How does a small helical protein cover a surface where greasy side chains, a glycine-rich loop and a positive charge sit side by side? Hydrophobic groups gain from leaving water, while polar groups pay for it unless they find a partner. That is the problem posed by our target, an acylphosphatase from Verrucomicrobiota. Nobody has measured binding here; every structure and outcome is a computed prediction.

Here is the target: MDSDRYRLQIWYGGHVQGVGFRFKAAQIAKGYDVSGFVRNLDDGRVHLAAVGDPKEVREFVSELSRVMSDFIRSADEKEDKTSAKYAGFNIEL

And here is our starting minibinder, 65 residues long: QEPPSEEEIREFFRKVAEEVIEAVKERGGFSPFERKLLEKAEKALDENPEEAAKYADKLIDMFFQ

Computed backbone of the complex, before any changes:
């Protein structure tokens, strides 16, 4: 029986595309027990979704934001619960 | 708050590009187009790391789905 898990979604704005943001996100995610995705949007933002224990998800996002801080000018966040299942953390199109 | 130096920014891009290049080389299986992107990324590493990172980001679109 599946239970809903914590999900954090973030839409990053700034100089976030073409700078290795997605690669760094996937690389950092390997150090945390999180699943989800990161993708470039047509409007120039980066969309990230992370699912897992709230502490793990927040620590993951905190580290990514620290590493990429010079490129991020805005970050719109949305929290919810989801039954969605992702196989690890992956870059998507 | 102190902004990063030009050299710190260049080193960040160089490292990102180098890591992507290494990951792509480990995967193998290049098309002629992907081989050209890889070569461009490698040639730009020292002189224009930001450009190298842009080529690397295009390689990500092709390899790391």
């Amino acid at each position: 029986m599946d239970s809903d898990r914590y999900r954090l979604q973030i839409w990053y704005g700034g100089h976030v595309q073409g700078v290795g943001f997605r690669f760094k996100a996937a690389q950092i995610a390997k150090g945390y027990d999180v699943s989800g995705f990161v993708r470039n949007l047509d409007d120039g933002r980066v969309h990230l979704a992370a699912v897992g224990d709230p502490k793990e998800v927040r620590e993951f996002v905190s580290e990514l934001s620290r590493v990429m801080s010079d490129f991020i000018r805005s970050a719109d966040e949305k929290e919810d619960k989801t039954s969605a299942k992702y196989a690890g953390f992956n870059i998507e199109l | 708050q102190e902004p990063p130096s030009e050299e710190e920014i260049r080193e960040f891009f160089r490292k990102v590009a180098e890591e992507v290049i290494e990951a792509v080389k480990e995967r193998g299986g290049f098309s002629p187009f992907e081989r050209k992107l890889l070569e461009k990324a490698e040639k730009a590493l020292d002189e224009n790391p930001e450009e190298a990172a842009k080529y690397a980001d295009k390689l990500i679109d092709m390899f790391f789905q």

On the binder's first helix, Pro4 rests against target Asp70, Phe12 and Phe13 cover the target's Val19, Met68 and Phe71, and Glu19 and Val20 meet target Phe23. On its third helix, Asp57 and Asp61 pair with target Arg22, and Ile60 touches target Phe23 and Ile91. Each variant is built on the best design so far, which we'll call the template.

We begin with Ile60Leu and Asp61Ala. Against the target, this variant is predicted to perform worse than the template. It has no reliable docked position. Leucine reshapes the side chain facing target Phe23 and Ile91, while alanine removes a charged partner of target Arg22. Either could be responsible, and we keep neither.

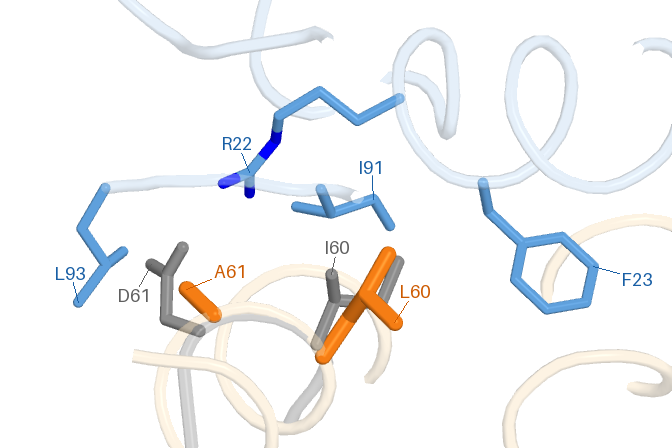
Ile60Leu and Asp61Ala are laid onto the earlier pose, with old side chains gray, new ones orange, and target Arg22, Phe23, Ile91 and Leu93 blue. Each close-up shows one of several predicted models, with close polar atoms joined by dashes; only those that persist from model to model count as bonds in the text.

Ile9Ala yields a binder expected to grip the target about as firmly as the template does. Neither side chain at this first-helix position makes a steady contact, which may be why trimming it matters little. Binder Phe64 picks up target Ile91, but the template stays.

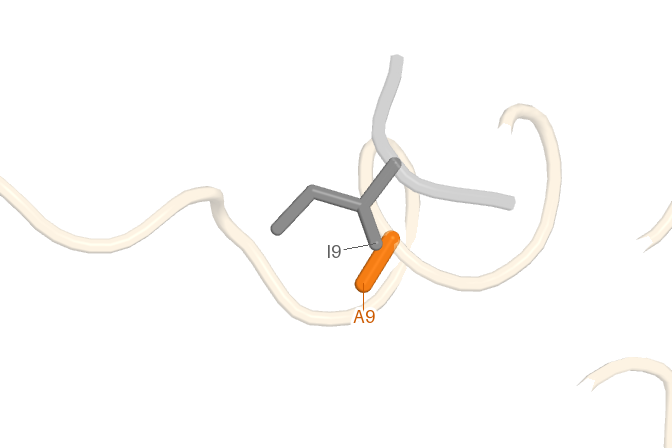
Ile9Ala is shown with no target residue near enough to draw.

In comparison to the template, the binder carrying Phe13Ala and Ile60Gln shows a loss of predicted affinity. Its placement becomes uncertain. Alanine deletes the ring that lay on target Val19 and Phe71, and glutamine offers a polar amide to target Phe23 and Ile91. Both plausibly weaken hydrophobic packing, so we can't single one out.

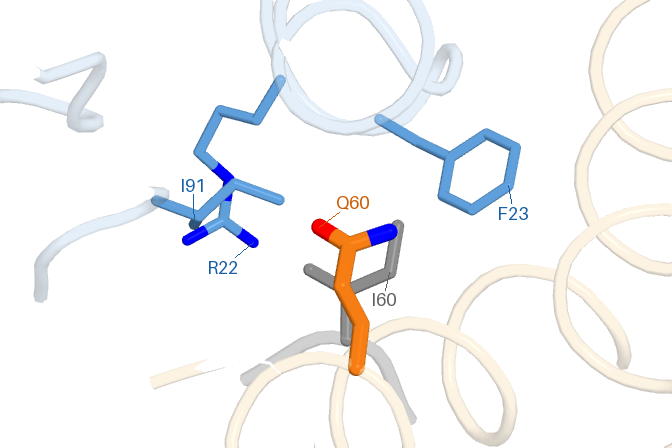
Ile60Gln is shown beside target Arg22, Phe23 and Ile91.

The variant with Val16Ile and Phe33Lys is modelled as performing on par with the template. In the first helix, valine only grazes target Val19, Gly20 and Lys24, whereas the larger isoleucine settles against that lysine. Binder position 33, in the second helix, has no lasting contact either way. We carry neither change forward.

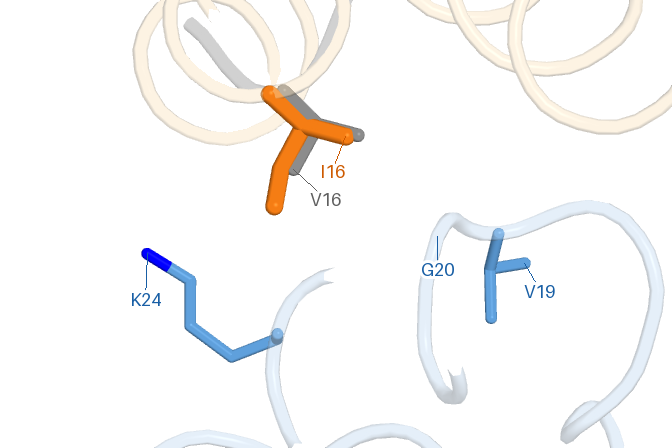
Val16Ile is shown with target Val19, Gly20 and Lys24.

Val20Trp gives a binder predicted to hold the target less firmly than the template does. Valine sits against target Phe23; with tryptophan, no dependable arrangement emerges. An aromatic neighbour might seem to invite another ring, but the indole is probably too bulky here.

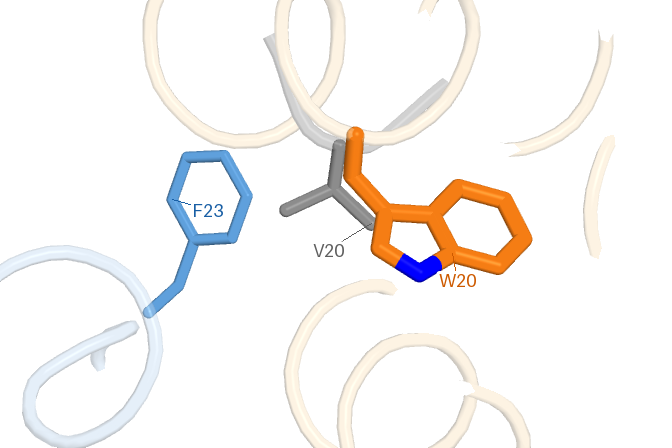
Val20Trp is laid onto the earlier pose beside target Phe23.

Relative to the template, the binder carrying Gln65Ser shows a gain in computed affinity. The glutamine at the binder's tail leans on target Leu93, which serine merely brushes. Meanwhile binder Phe64 gains target Ile91, and binder Phe12 gains target Lys24. Perhaps a smaller terminal residue lets its neighbours seat better. This becomes our template.

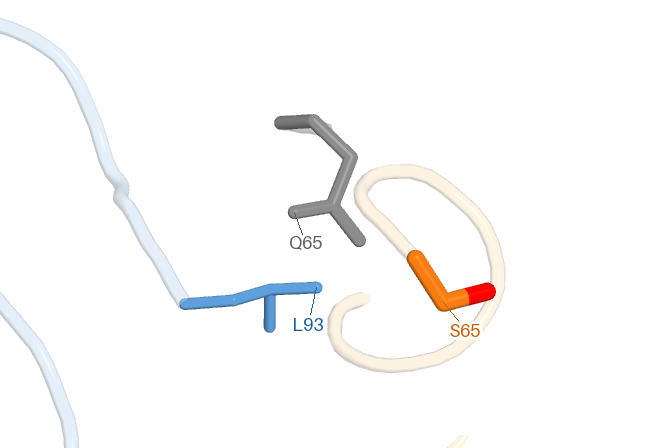
Gln65Ser is shown near target Leu93, with the old binder laid onto the new pose.

Against the target, the variant with Asp57His and Asp61Val is predicted to perform far worse than the template. Both aspartates form salt bridges with target Arg22, and without them the binder finds no convincing position. Neither replacement is negatively charged, so the arginine presumably goes uncompensated.

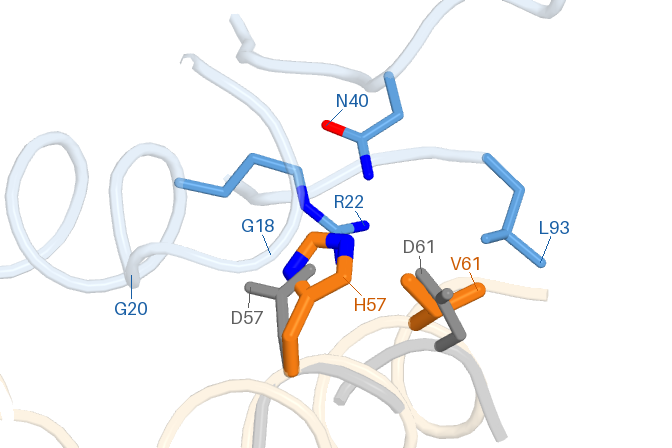
Asp57His and Asp61Val are laid onto the earlier pose among target Gly18, Gly20, Arg22, Asn40 and Leu93.

Asp57Leu alone yields a binder expected to grip far less firmly than the template. Again the docking is unresolved. Besides its salt bridge, this aspartate makes a backbone hydrogen bond with target Arg22 and nestles against target Gly18. Leucine has a similar branched shape but no charge or hydrogen-bonding group, which suggests that the carboxylate itself matters.

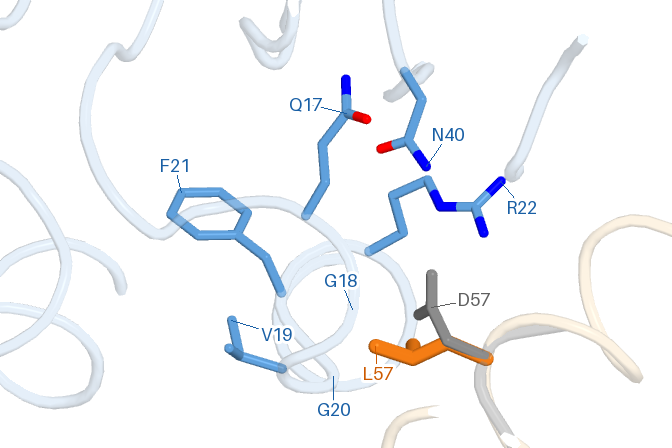
Asp57Leu is laid onto the earlier pose by target Gln17 through Arg22 and Asn40.

Compared with the template, the binder carrying Glu19Ile shows a large loss of predicted affinity. This first-helix glutamate lies along target Phe23 and hydrogen-bonds to target Gln27; the variant can't be placed with confidence. Isoleucine supplies hydrocarbon, but it may lack the reach and polar tip that suit this spot.

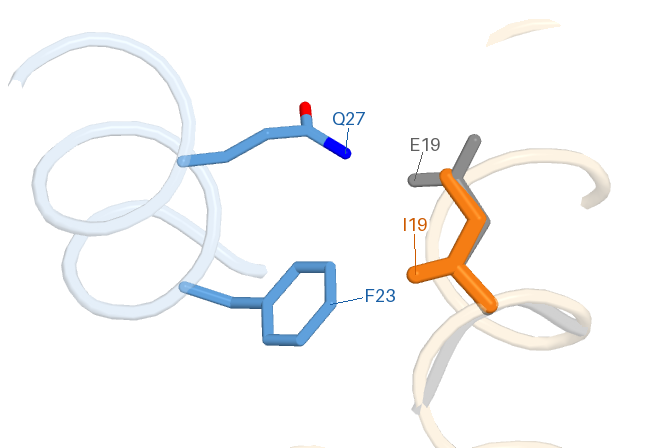
Glu19Ile is laid onto the earlier pose with target Phe23 and Gln27.

The variant with Ile60Lys and Phe64Gly is computed to fare far worse than the template. No trustworthy complex appears. Lysine brings a charge to target Phe23 and Ile91, while glycine removes the ring that covered target Ile91 and Leu93. Either could spoil this hydrophobic patch.

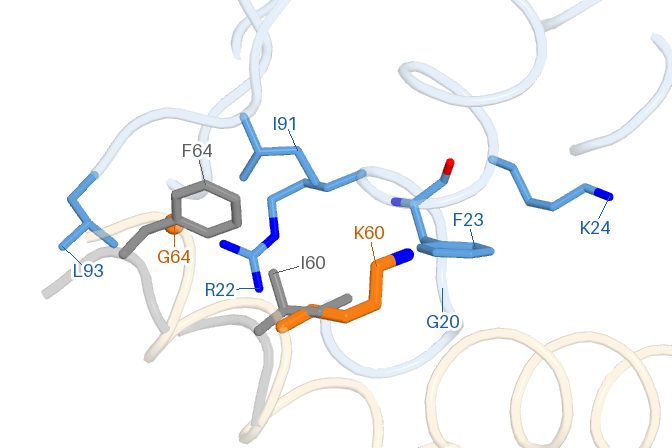
Ile60Lys and Phe64Gly are laid onto the earlier pose near target Arg22, Phe23, Ile91 and Leu93.

Phe13Ile yields a binder predicted to grip more firmly than the template. Isoleucine keeps the same target partners, Val19 and Phe71, but the surroundings shift. Binder Ile9 now reaches target Phe71, binder Val16 meets target Gly20, and binder Phe12 trades target Lys24 for Val67, although binder Asp57 eases off target Gly18. A smaller hydrophobe may let the first helix settle closer. We keep it.

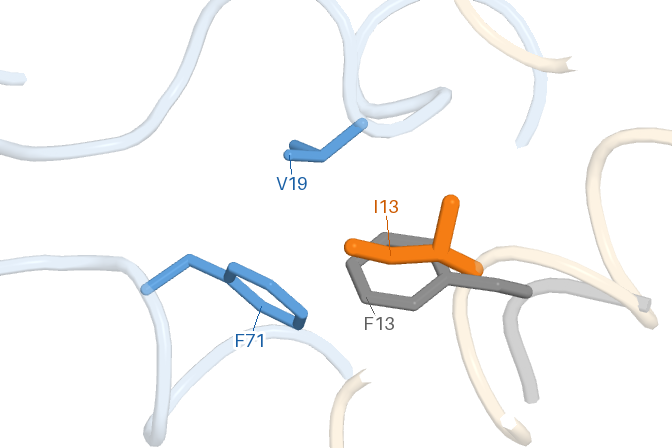
Phe13Ile is shown against target Val19 and Phe71.

In comparison to that new template, the binder carrying Ile60Val shows a gain in modelled affinity. Isoleucine at this stage engages only target Ile91, whereas valine engages target Phe23 as well. Binder Phe64 also reaches that ring, while binder Glu19 lets go of it and of target Gln27. Removing one carbon seems to make room for repacking, and valine joins the template.

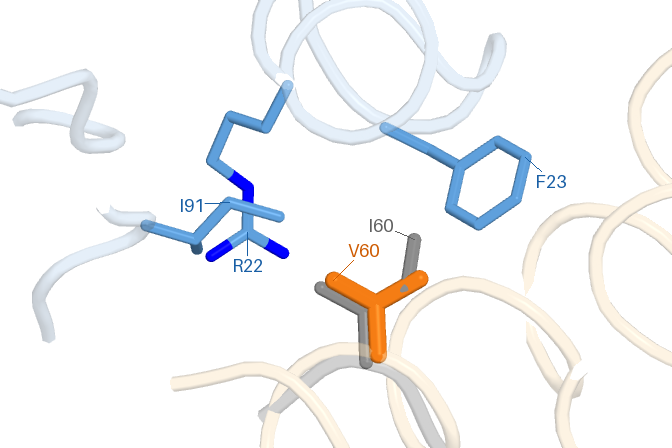
Ile60Val is shown with target Arg22, Phe23 and Ile91.

Against the target, the Phe12Leu variant is predicted to do worse than the template. Phenylalanine spans target Val67, Met68 and Phe71, and leucine retains only Phe71. So the ring was dispensable at binder position 13, but next door its breadth appears useful. Phe12 stays.

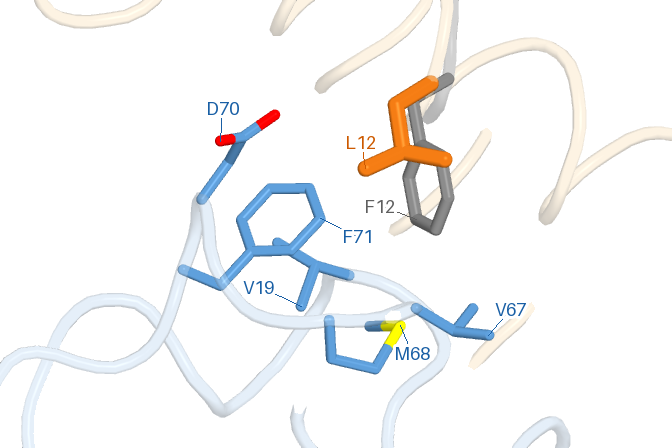
Phe12Leu is shown among target Val19, Val67, Met68, Asp70 and Phe71.

Val16Asp with Ala53Ser gives a binder expected to hold on far less firmly than the template. It has no well-defined bound position. Valine fits against target Gly20 and Lys24, while the third-helix alanine just skims target Gly18. Burying a carboxylate is a likely cost, even near a lysine, though serine could contribute too.

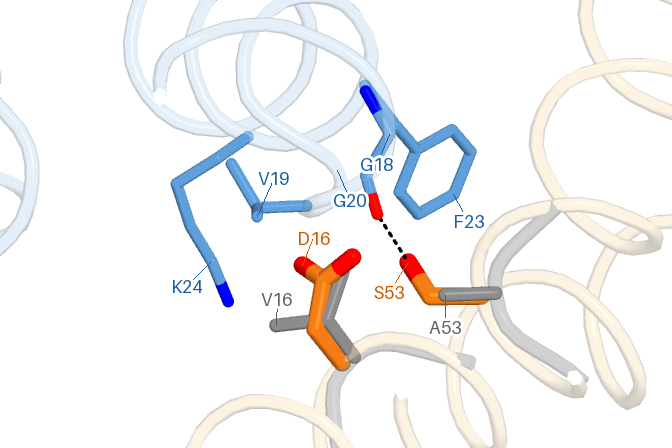
Val16Asp and Ala53Ser are shown with target Gly18, Val19, Gly20, Phe23 and Lys24.

Relative to the template, the binder carrying Ile9Ala and Met62Ile shows a gain in predicted affinity. Alanine still touches target Phe71, and position 62, in the binder's third helix, has no steady contact before or after. Binder Glu19 regains its hydrogen bond to target Gln27, while binder Pro4 leaves target Asp70. These contacts don't clearly explain the gain, and Ile9Ala alone was neutral on an earlier template. Both changes go forward.

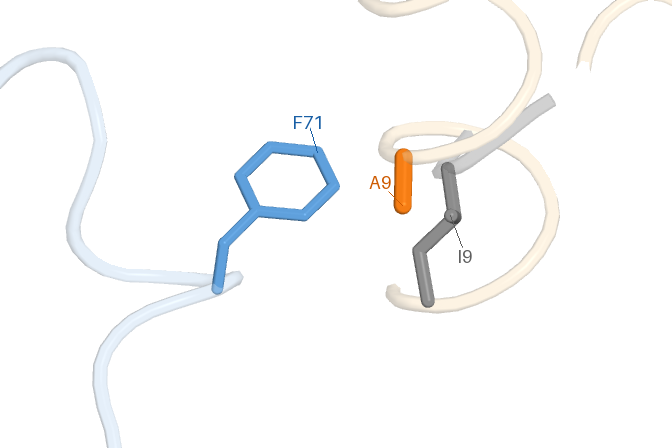
Ile9Ala is shown beside target Phe71.

The variant with Glu8Ser and Ala53Gly is computed to perform better than the template. Serine removes a first-helix negative charge close to target Asp70, plausibly easing repulsion. Glycine, like alanine, hardly reaches target Gly18, but might allow a closer approach. Binder Asp57 gains a backbone hydrogen bond with target Arg22, binder Phe12 recovers target Lys24, and binder Val16 replaces binder Ala23 against target Phe23. We can't divide the credit, and we adopt both.

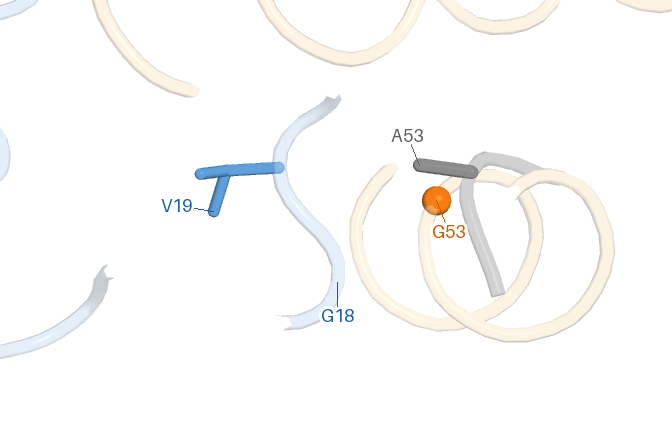
Ala53Gly is shown next to target Gly18 and Val19.

Val20Ala with Ala23Glu yields a binder predicted to grip less firmly than the template. Alanine at binder position 20 still contacts target Phe23. The new glutamate, a turn along the first helix, lies against that ring, which its predecessor only grazed, and forms a salt bridge with target Lys30. Yet binder Phe12 loses target Lys24, and binder Asp57 loses a hydrogen bond to target Asn40. Perhaps the new ion pair can't repay those losses and the smaller side chain at position 20. The template stands.

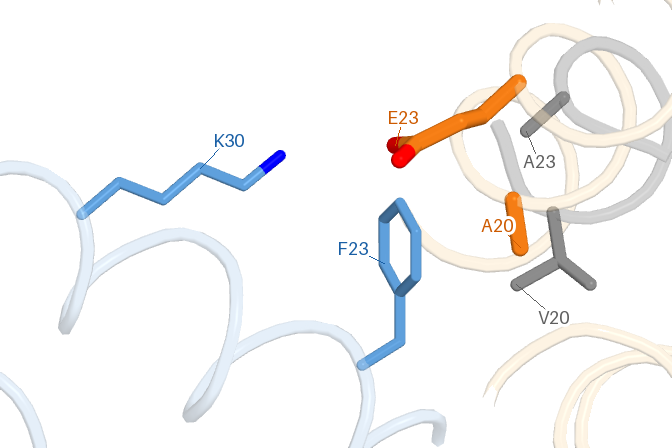
Val20Ala and Ala23Glu are shown with target Phe23 and Lys30.

Our best design therefore carries Glu8Ser, Ile9Ala, Phe13Ile, Ala53Gly, Ile60Val, Met62Ile and Gln65Ser. It is predicted to bind far better than the starting design, with a confidently modelled interface.

Here is its sequence: QEPPSEESAREFIRKVAEEVIEAVKERGGFSPFERKLLEKAEKALDENPEEAGKYADKLVDIFFS

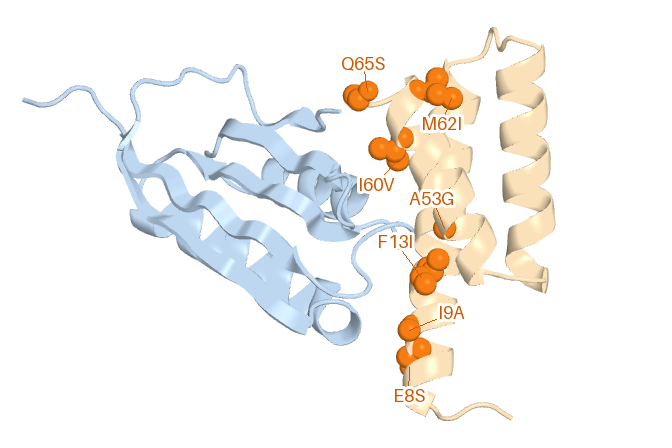
The whole final complex shows the target in pale blue and the binder in pale orange, with side chains that differ from the start as orange spheres.

So what does this target want? The predictions favor a carboxylate at binder position 57, where aspartate engages target Arg22, Asn40 and the backbone of Gly18. Binder Asp61 shares that arginine, though it is never changed alone. Along the binder's first helix, they favor a broad aromatic ring at 12 and a smaller hydrophobe at 13 for the patch around target Phe71, compact hydrophobes at 16 and 20 against target Phe23, and glutamate at 19 facing target Gln27. Toward the binder's tail, they favor valine at 60 and a small serine at 65, which together with Phe64 cover target Phe23, Ile91 and Leu93.

They argue against replacing binder Asp57 or Glu19 with hydrocarbon, shrinking Phe12, or crowding position 20. Less directly, from paired changes, they discourage polar or charged groups at binder positions 16 and 60, and an acid near target Asp70. Overall, the predictions favor keeping the polar partners matched and sizing each hydrophobic side chain to its space, which here often means going a little smaller.